# Minibinder variants against a Thermoprotei NADH:ubiquinone oxidoreductase subunit domain

A loop phenylalanine marked one end of the binding site, among other nonpolar side chains and near a helix bearing glutamates. The remainder of the site ran across strands with both small and charged residues. The target was the NADH:ubiquinone oxidoreductase 30 kDa subunit domain-containing protein from Thermoprotei, possibly a single domain of it. All structures and binding outcomes here were computed, and none was measured experimentally.

Target sequence: MREEEIVEELKKKLGGVLKEVKIQRARRVTIVVDREHYKEVLKALKDMGVDFLEAITGVDAGDHFEVIAHVGRDISVAVKALVPKDDPRVDSVVDIFRGAELYEREAWEMLGIIFEGNPRLRRAFLPEDWPEGVYPLRKDYRPEHPKPLR

Starting binder, 66 residues: QFDDEIFRRVEELLRNHPGARDRFLRFMRRLRVIYENTDDEETRENLEDEAERLFDFFRRYLAERR

This is the structural model for those sequences.
């Protein structure tokens, strides 16, 4: 399925919820949605045959978080969910892509973004004695010391 | 940026910590996937910042362990 066809089909099914749909370059599409439509767009892409989850990562964009899921093999579709920092949660997609579990855990662990429905939001990356509620990839994290690990 | 140099820096930093090294390299590769597949300048800058912050976090953490 070509990138133009993917974009056209998404606009037919979900055009009212897409804040941005852009063909970045050949075989590269970016979609921006508010967080409440993130899972819906990923499910539509899977139903269209874009069904390989390559990555999920969180981004601290300063005034909000972003959750970016990258799906596809030949065609690459980036789905960027806008997540407010004062309520940093988004639906988990582990029931759509089993491989999402670890990516979501890492984003939660490093940024504090909660993935509703992920059964294992617990540390996978940071040391055992890392303090609760401290998220080292947030822009407001103060690295003048990693906090004493006690 | 997400070229061979930052991956080489991670290899050097975590030479004696192979479990942590492997996890960190996997994380960096995931950031690289997103980075290489977006032209949005702000996103690319934020991902570069995240990669450098994570590297600096581990450098400080290892240097300051008791």
């Amino acid at each position: 399925m070509r990138e133009e066809e993917i974009v056209e089909e998404l606009k037919k099914k979900l055009g009212g919820v897409l804040k941005e749909v852009k063909i970045q370059r050949a075989r590269r599409v970016t979609i921006v949605v508010d967080r409440e439509h993130y899972k819906e767009v990923l499910k539509a892409l899977k139903d269209m045959g874009v069904d390989f989850l390559e990555a999920i990562t969180g981004v601290d964009a300063g005034d909000h978080f972003e959750v970016i899921a990258h799906v596809g093999r030949d065609i690459s579709v980036a789905v960027k969910a806008l997540v407010p920092k004062d309520d940093p949660r988004v639906d988990s997609v582990v029931d759509i892509f089993r491989g999402a579990e670890l990516y979501e855990r890492e984003a939660w662990e490093m940024l504090g973004i909660i993935f509703e429905g992920n059964p294992r939001l617990r540390r996978a990356f940071l040391p055992e004695d890392w303090p609760e509620g401290v998220y080292p990839l947030r822009k407001d994290y103060r690295p003048e010391h990693p906090k004493p690990l006690r | 940026q997400f070229d061979d140099e930052i991956f080489r820096r991670v290899e050097e930093l975590l030479r004696n910590h192979p479990g942590a090294r492997d996890r960190f390299l996997r994380f960096m590769r995931r950031l690289r996937v997103i980075y290489e597949n977006t032209d949005d300048e702000e996103t690319r800058e934020n991902l570069e910042d995240e990669a450098e912050r994570l590297f600096d976090f581990f450098r400080r953490y290892l240097a300051e362990r008791r």

The binder met the target through its second and third helices and the loop between them. Each variant was built on, and compared with, the best design so far, called the incumbent.

## p.Asn37His and p.Asp49Tyr

With p.Asn37His and p.Asp49Tyr, predicted affinity fell sharply. In the starting binder, Asn37 hydrogen-bonded to target Arg28 and lay against His70, while Asp49 formed a salt bridge with target Lys139. Both swaps put rings in place of small polar groups, possibly disrupting those pairings. The variant could not be placed reliably on the target, leaving the cause unresolved, and it was dropped.

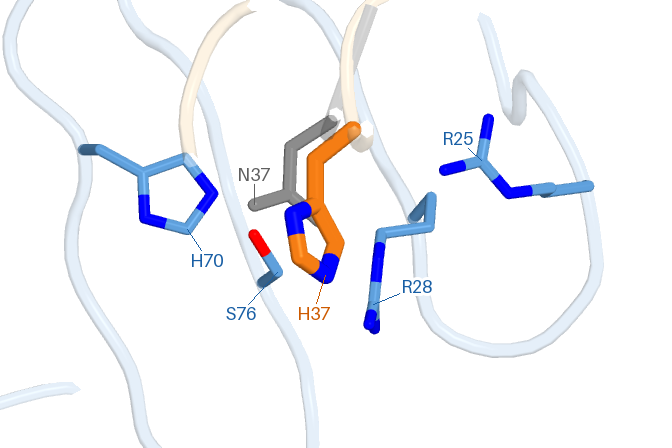
The p.Asn37His swap laid onto the starting pose, with the old side chain gray, the new one orange and target Arg25, Arg28, His70 and Ser76 blue. These views use one predicted model apiece and draw its polar contacts as dashes; the description keeps to bonds found in a majority of the models.

## p.Asn37Asp and p.Arg66Gln

Combining p.Asn37Asp with p.Arg66Gln left predicted affinity about level. Binder Asp37 formed a salt bridge with target Arg28 and hydrogen bonds to Arg25 and Ser76, but its charge sat near the similarly negative Glu54, which may have offset those gains. At the binder's tail, Gln66 gave up only a glancing contact with target Leu149. The starting design remained the incumbent.

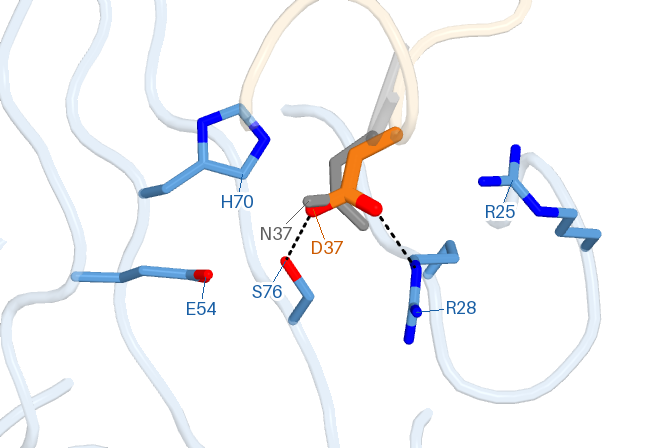
The p.Asn37Asp swap beside target Arg25, Arg28, Glu54, His70 and Ser76.

## p.Phe24Leu

The p.Phe24Leu swap made no appreciable difference to the modelled interaction and was not kept. Both side chains at this second-helix position only grazed the target's loop phenylalanine, Phe125, so the binder's ring apparently contributed little there.

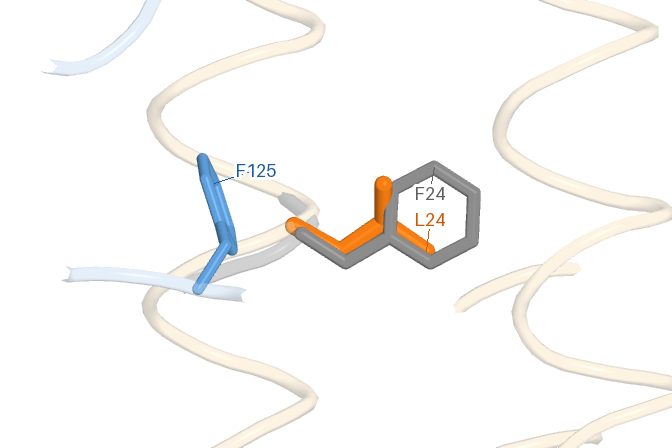
The p.Phe24Leu swap near target Phe125.

## p.Gly19Arg and p.Ile34Ala

The variant carrying p.Gly19Arg and p.Ile34Ala came out ahead in the prediction and became the incumbent. Binder Ile34 had rested on target Thr57, Ile68 and His70, whereas Ala34 no longer reached Ile68. Neither glycine nor arginine at binder position 19 made a persistent contact. Both new residues favor helices more than their predecessors, which may have helped, but the contacts did not explain the gain and neither swap was tested alone.

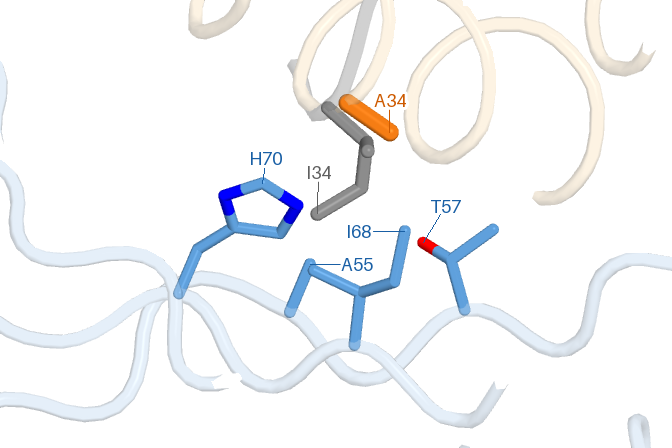
The p.Ile34Ala swap facing target Ala55, Thr57, Ile68 and His70.

## p.Val33Leu and p.Glu50Ser

Predicted affinity held steady with p.Val33Leu and p.Glu50Ser, and neither was retained. Binder Leu33 lay against target Glu54 and His70, as valine had. In the third helix, the short Ser50 only brushed target Leu137, which glutamate had pressed against, and binder Ala34 lost its contacts with the target strands. Small gains and losses may have cancelled.

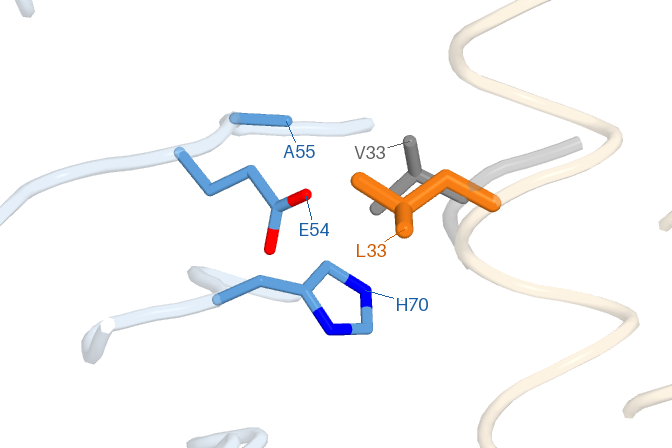
The p.Val33Leu swap against target Glu54, Ala55 and His70.

## p.Phe27Tyr and p.Tyr61Val

Together, p.Phe27Tyr and p.Tyr61Val neither strengthened nor weakened the modelled interaction noticeably. Binder Tyr27 kept the ring's contacts with target Glu106, Met110 and Leu137 and added Phe125, suggesting room for a hydroxyl. Binder Val61 touched target Trp130 where tyrosine had touched Pro127, exchanging one nonpolar contact for another. The incumbent stood.

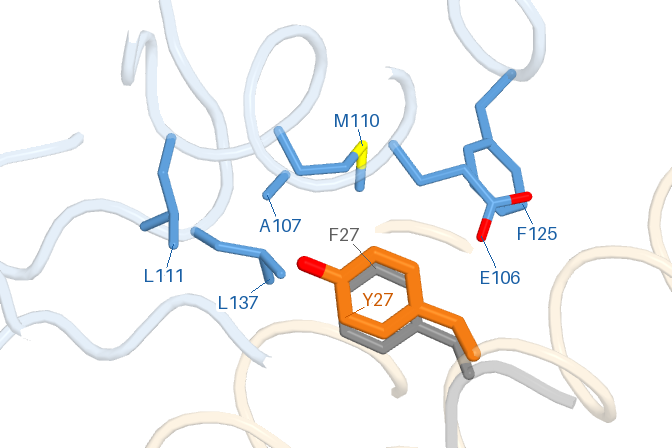
The p.Phe27Tyr swap among target Glu106, Met110, Phe125 and Leu137.

## p.Glu50Met and p.Leu54Gln

The pair p.Glu50Met and p.Leu54Gln was predicted to destabilize the complex severely and was discarded. Binder Met50 contacted target Val59 instead of Leu137. Binder Leu54 had lain between target Phe125 and Leu137, but Gln54 retained only Leu137, and binder Phe27 lost its contact with target Met110. Placing a polar amide in this hydrophobic patch was a plausible cause, although the methionine could also have contributed.

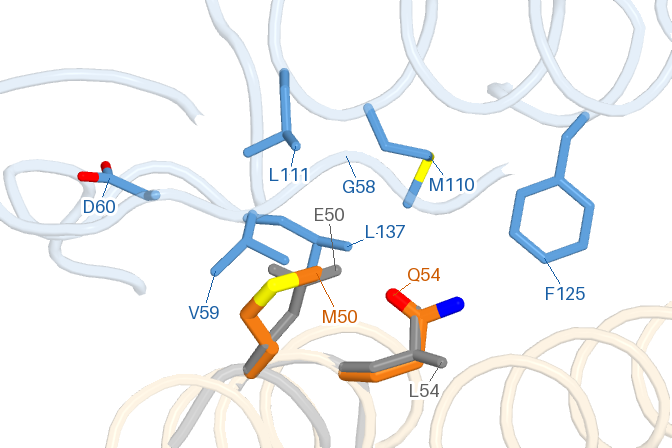
The p.Glu50Met and p.Leu54Gln swaps near target Val59, Met110, Phe125 and Leu137.

## p.Arg23Lys

With p.Arg23Lys, the prediction was essentially unchanged, and the swap was set aside. Binder Arg23 had hydrogen-bonded to the backbone of target Ala124 while lying along Phe125. Lysine kept only the Phe125 contact, which implied that the hydrogen bond added little.

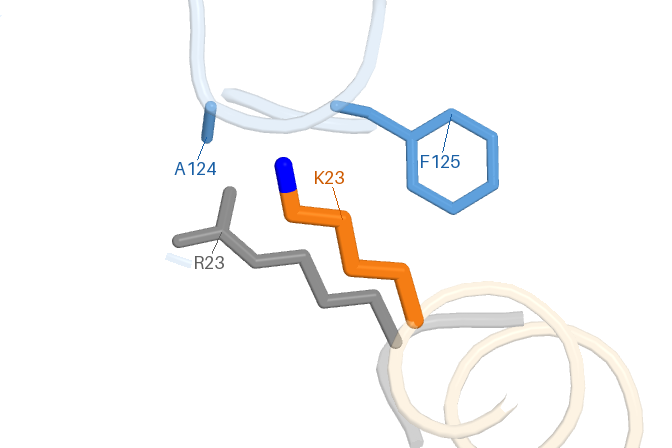
The p.Arg23Lys swap beside target Ala124 and Phe125.

## p.Arg23Phe

Predicted affinity rose with p.Arg23Phe, which was carried forward. Binder Phe23 stayed against target Phe125 and extended to Glu106 and Met110 on the target helix. Binder Arg19 took over the hydrogen bond to the target's Ala124 backbone, and binder Ala20 settled against Phe125, although binder Leu54 lost touch with it. A ring probably covered this largely nonpolar surface better than a flexible, charged chain.

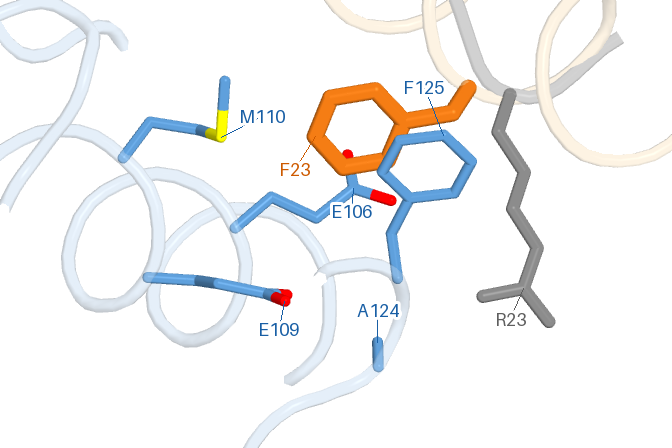
The p.Arg23Phe swap among target Glu106, Met110, Ala124 and Phe125.

## p.Arg30Asn and p.Glu36Lys

The variant with p.Arg30Asn and p.Glu36Lys finished level with the incumbent in the prediction and was not adopted. Binder Asn30 stayed against target Ala55 and Tyr103 but lost arginine's salt bridge to Glu106 and its hydrogen bond to the Ile56 backbone. Binder Lys36 gained a main-chain hydrogen bond to target Arg25, and binder Arg26 moved against Glu106, perhaps compensating.

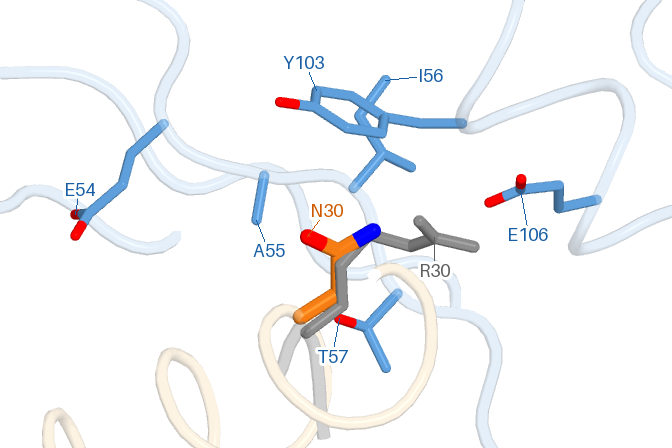
The p.Arg30Asn swap near target Ala55, Ile56, Thr57, Tyr103 and Glu106.

## p.Phe23Arg and p.Val33Phe

Introducing p.Phe23Arg with p.Val33Phe produced no clear shift in predicted affinity, so the incumbent kept Phe23 and Val33. The restored binder Arg23 bonded to target Ala124 again and relinquished Glu106 and Met110. Binder Phe33 touched the same target residues as valine, Glu54, Ala55 and His70, while binder Asp39 and Asp40 gained salt bridges to target Arg28 and Lys80. Since phenylalanine at position 23 had helped on its own, these changes may have made up for its removal.

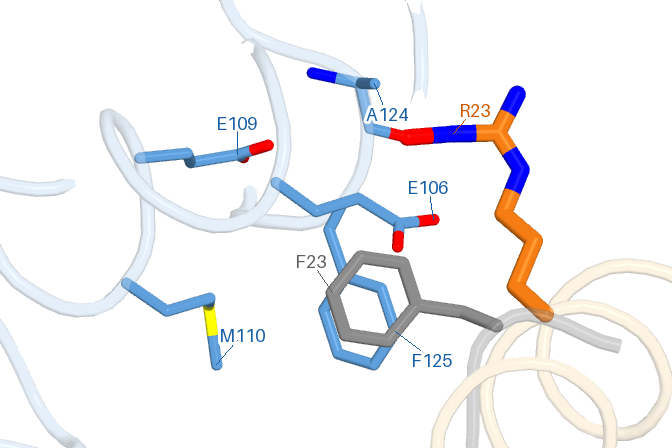
The p.Phe23Arg swap near target Glu106, Met110, Ala124 and Phe125.

## p.Phe27Tyr and p.Glu50Gln

The modelled interaction was about as strong with p.Phe27Tyr and p.Glu50Gln as without them, and both were left behind. Binder Tyr27 matched phenylalanine's contacts with target Glu106, Met110 and Leu137. Binder Gln50 preserved the hydrogen bond to the target's Asp60 backbone while shifting from Leu137 toward Val59. A negative charge therefore seemed unnecessary at position 50.

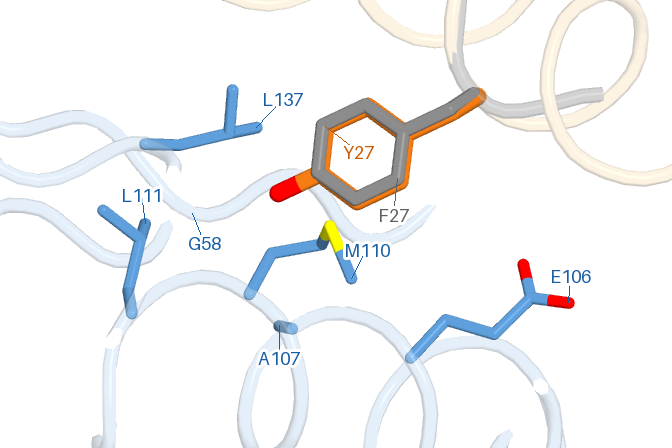
The p.Phe27Tyr swap against target Glu106, Met110 and Leu137.

## p.Arg30Asn

On its own, p.Arg30Asn had little effect on predicted affinity and was not kept. Binder Asn30 again lacked the bonds to target Glu106 and Ile56 but held its place against Ala55 and Tyr103, and binder Arg26 again approached Glu106. The salt bridge thus appeared dispensable, at least with another arginine one helical turn away.

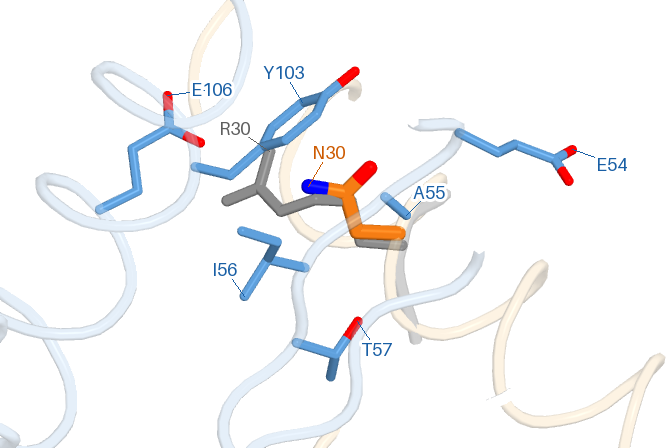
The p.Arg30Asn swap beside target Ala55, Ile56, Tyr103 and Glu106.

## p.Arg60Asn

The p.Arg60Asn variant came out roughly even in the prediction, leaving the incumbent in place. Late in the binder's third helix, Arg60 had rested on target Pro143, which the shorter asparagine scarcely reached. This peripheral contact seemed to carry little weight.

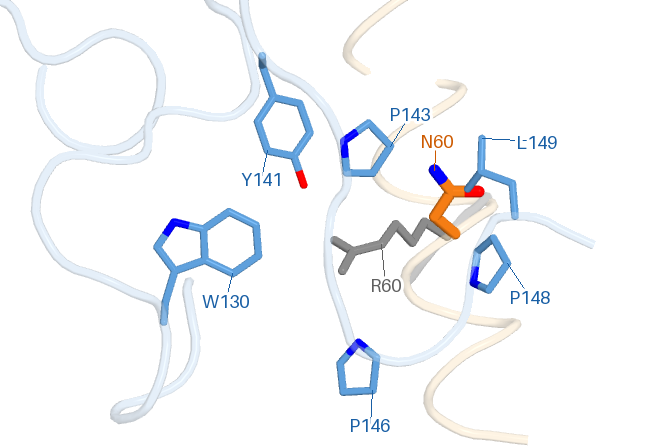
The p.Arg60Asn swap near target Trp130, Tyr141, Pro143 and Pro146.

## p.Tyr61Phe

Predicted stability of the complex hardly moved with p.Tyr61Phe, and the binder retained tyrosine. Phe61 kept the contact with target Phe125 and added Pro127. The hydroxyl had made no hydrogen bond to the target, consistent with its removal costing nothing evident.

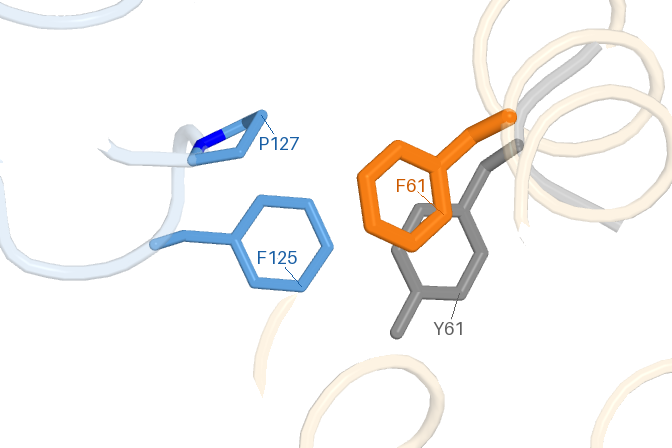
The p.Tyr61Phe swap beside target Phe125 and Pro127.

## p.Leu31Phe and p.Val33Leu

The modelled interaction got stronger with p.Leu31Phe and p.Val33Leu, and this variant became the incumbent. Binder Phe31 rested against target Thr57, which leucine had only skimmed, while Leu33 kept target Glu54 and His70 but lost Ala55. Binder Arg30 also gained packing against Thr57 as Ala34 lost it, and binder Glu50 reached target Leu111. The larger ring may have filled space over the strand. Leu33 had brought no predicted gain alongside Ser50, which hinted at Phe31 as the source, but no variant isolated it.

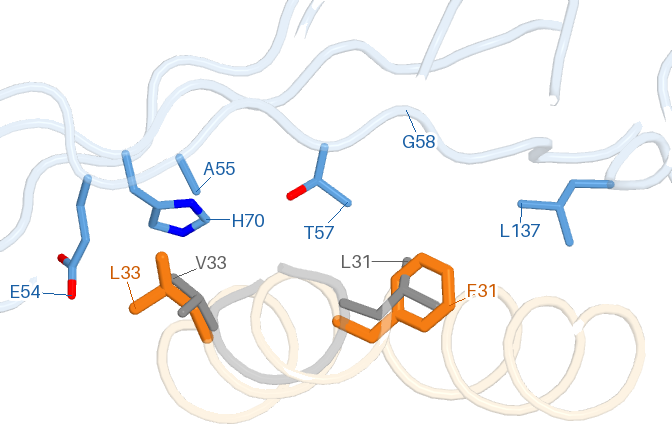
The p.Leu31Phe and p.Val33Leu swaps facing target Glu54, Ala55, Thr57 and His70.

## The resulting design

The best design overall carried p.Gly19Arg, p.Arg23Phe, p.Leu31Phe, p.Val33Leu and p.Ile34Ala. It came out far ahead of the starting binder in the prediction, and its interface was modelled with confidence.

Final binder sequence: QFDDEIFRRVEELLRNHPRARDFFLRFMRRFRLAYENTDDEETRENLEDEAERLFDFFRRYLAERR

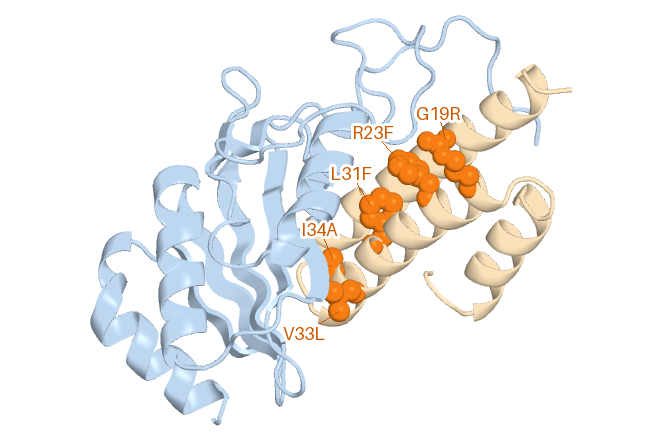
The whole final complex, with the target pale blue, the binder pale orange and the side chains that differ from the start as orange spheres.

## What the predictions favored at this site

The predictions favored aromatic and aliphatic coverage of target Met110, Phe125 and Leu137. Binder Phe23, Phe27, Leu54, Phe57 and Phe58 supplied it, with Phe57 also reaching target Trp130. Phenylalanine at position 23 was the only gain traced to a single swap, and position 27 accepted tyrosine as well. Positions 57 and 58 were never varied, so their importance rested on contacts alone.

Over the target strands, the favored arrangement combined a ring at binder position 31 against Thr57, a hydrophobic residue at 33 against His70, and alanine at 34, though these arrived through paired swaps. Polar binder residues met the charged rim: Asn37 with target Arg28, Asp39 with Lys22, Thr43 with Lys80 and Asn46 with Lys139. Binder Arg26 and Arg30 paired with target Glu106, although Arg30 was replaceable, and Arg19 bonded to the target's Ala124 backbone. Binder positions 24, 60, 61 and 66 tolerated the changes tried.

The predictions argued against histidine at binder position 37 combined with tyrosine at 49, and against methionine at 50 combined with glutamine at 54. The cautious reading was to keep position 37 small and polar, avoid a ring at 49, leave a polar residue at 50 and keep 54 hydrophobic.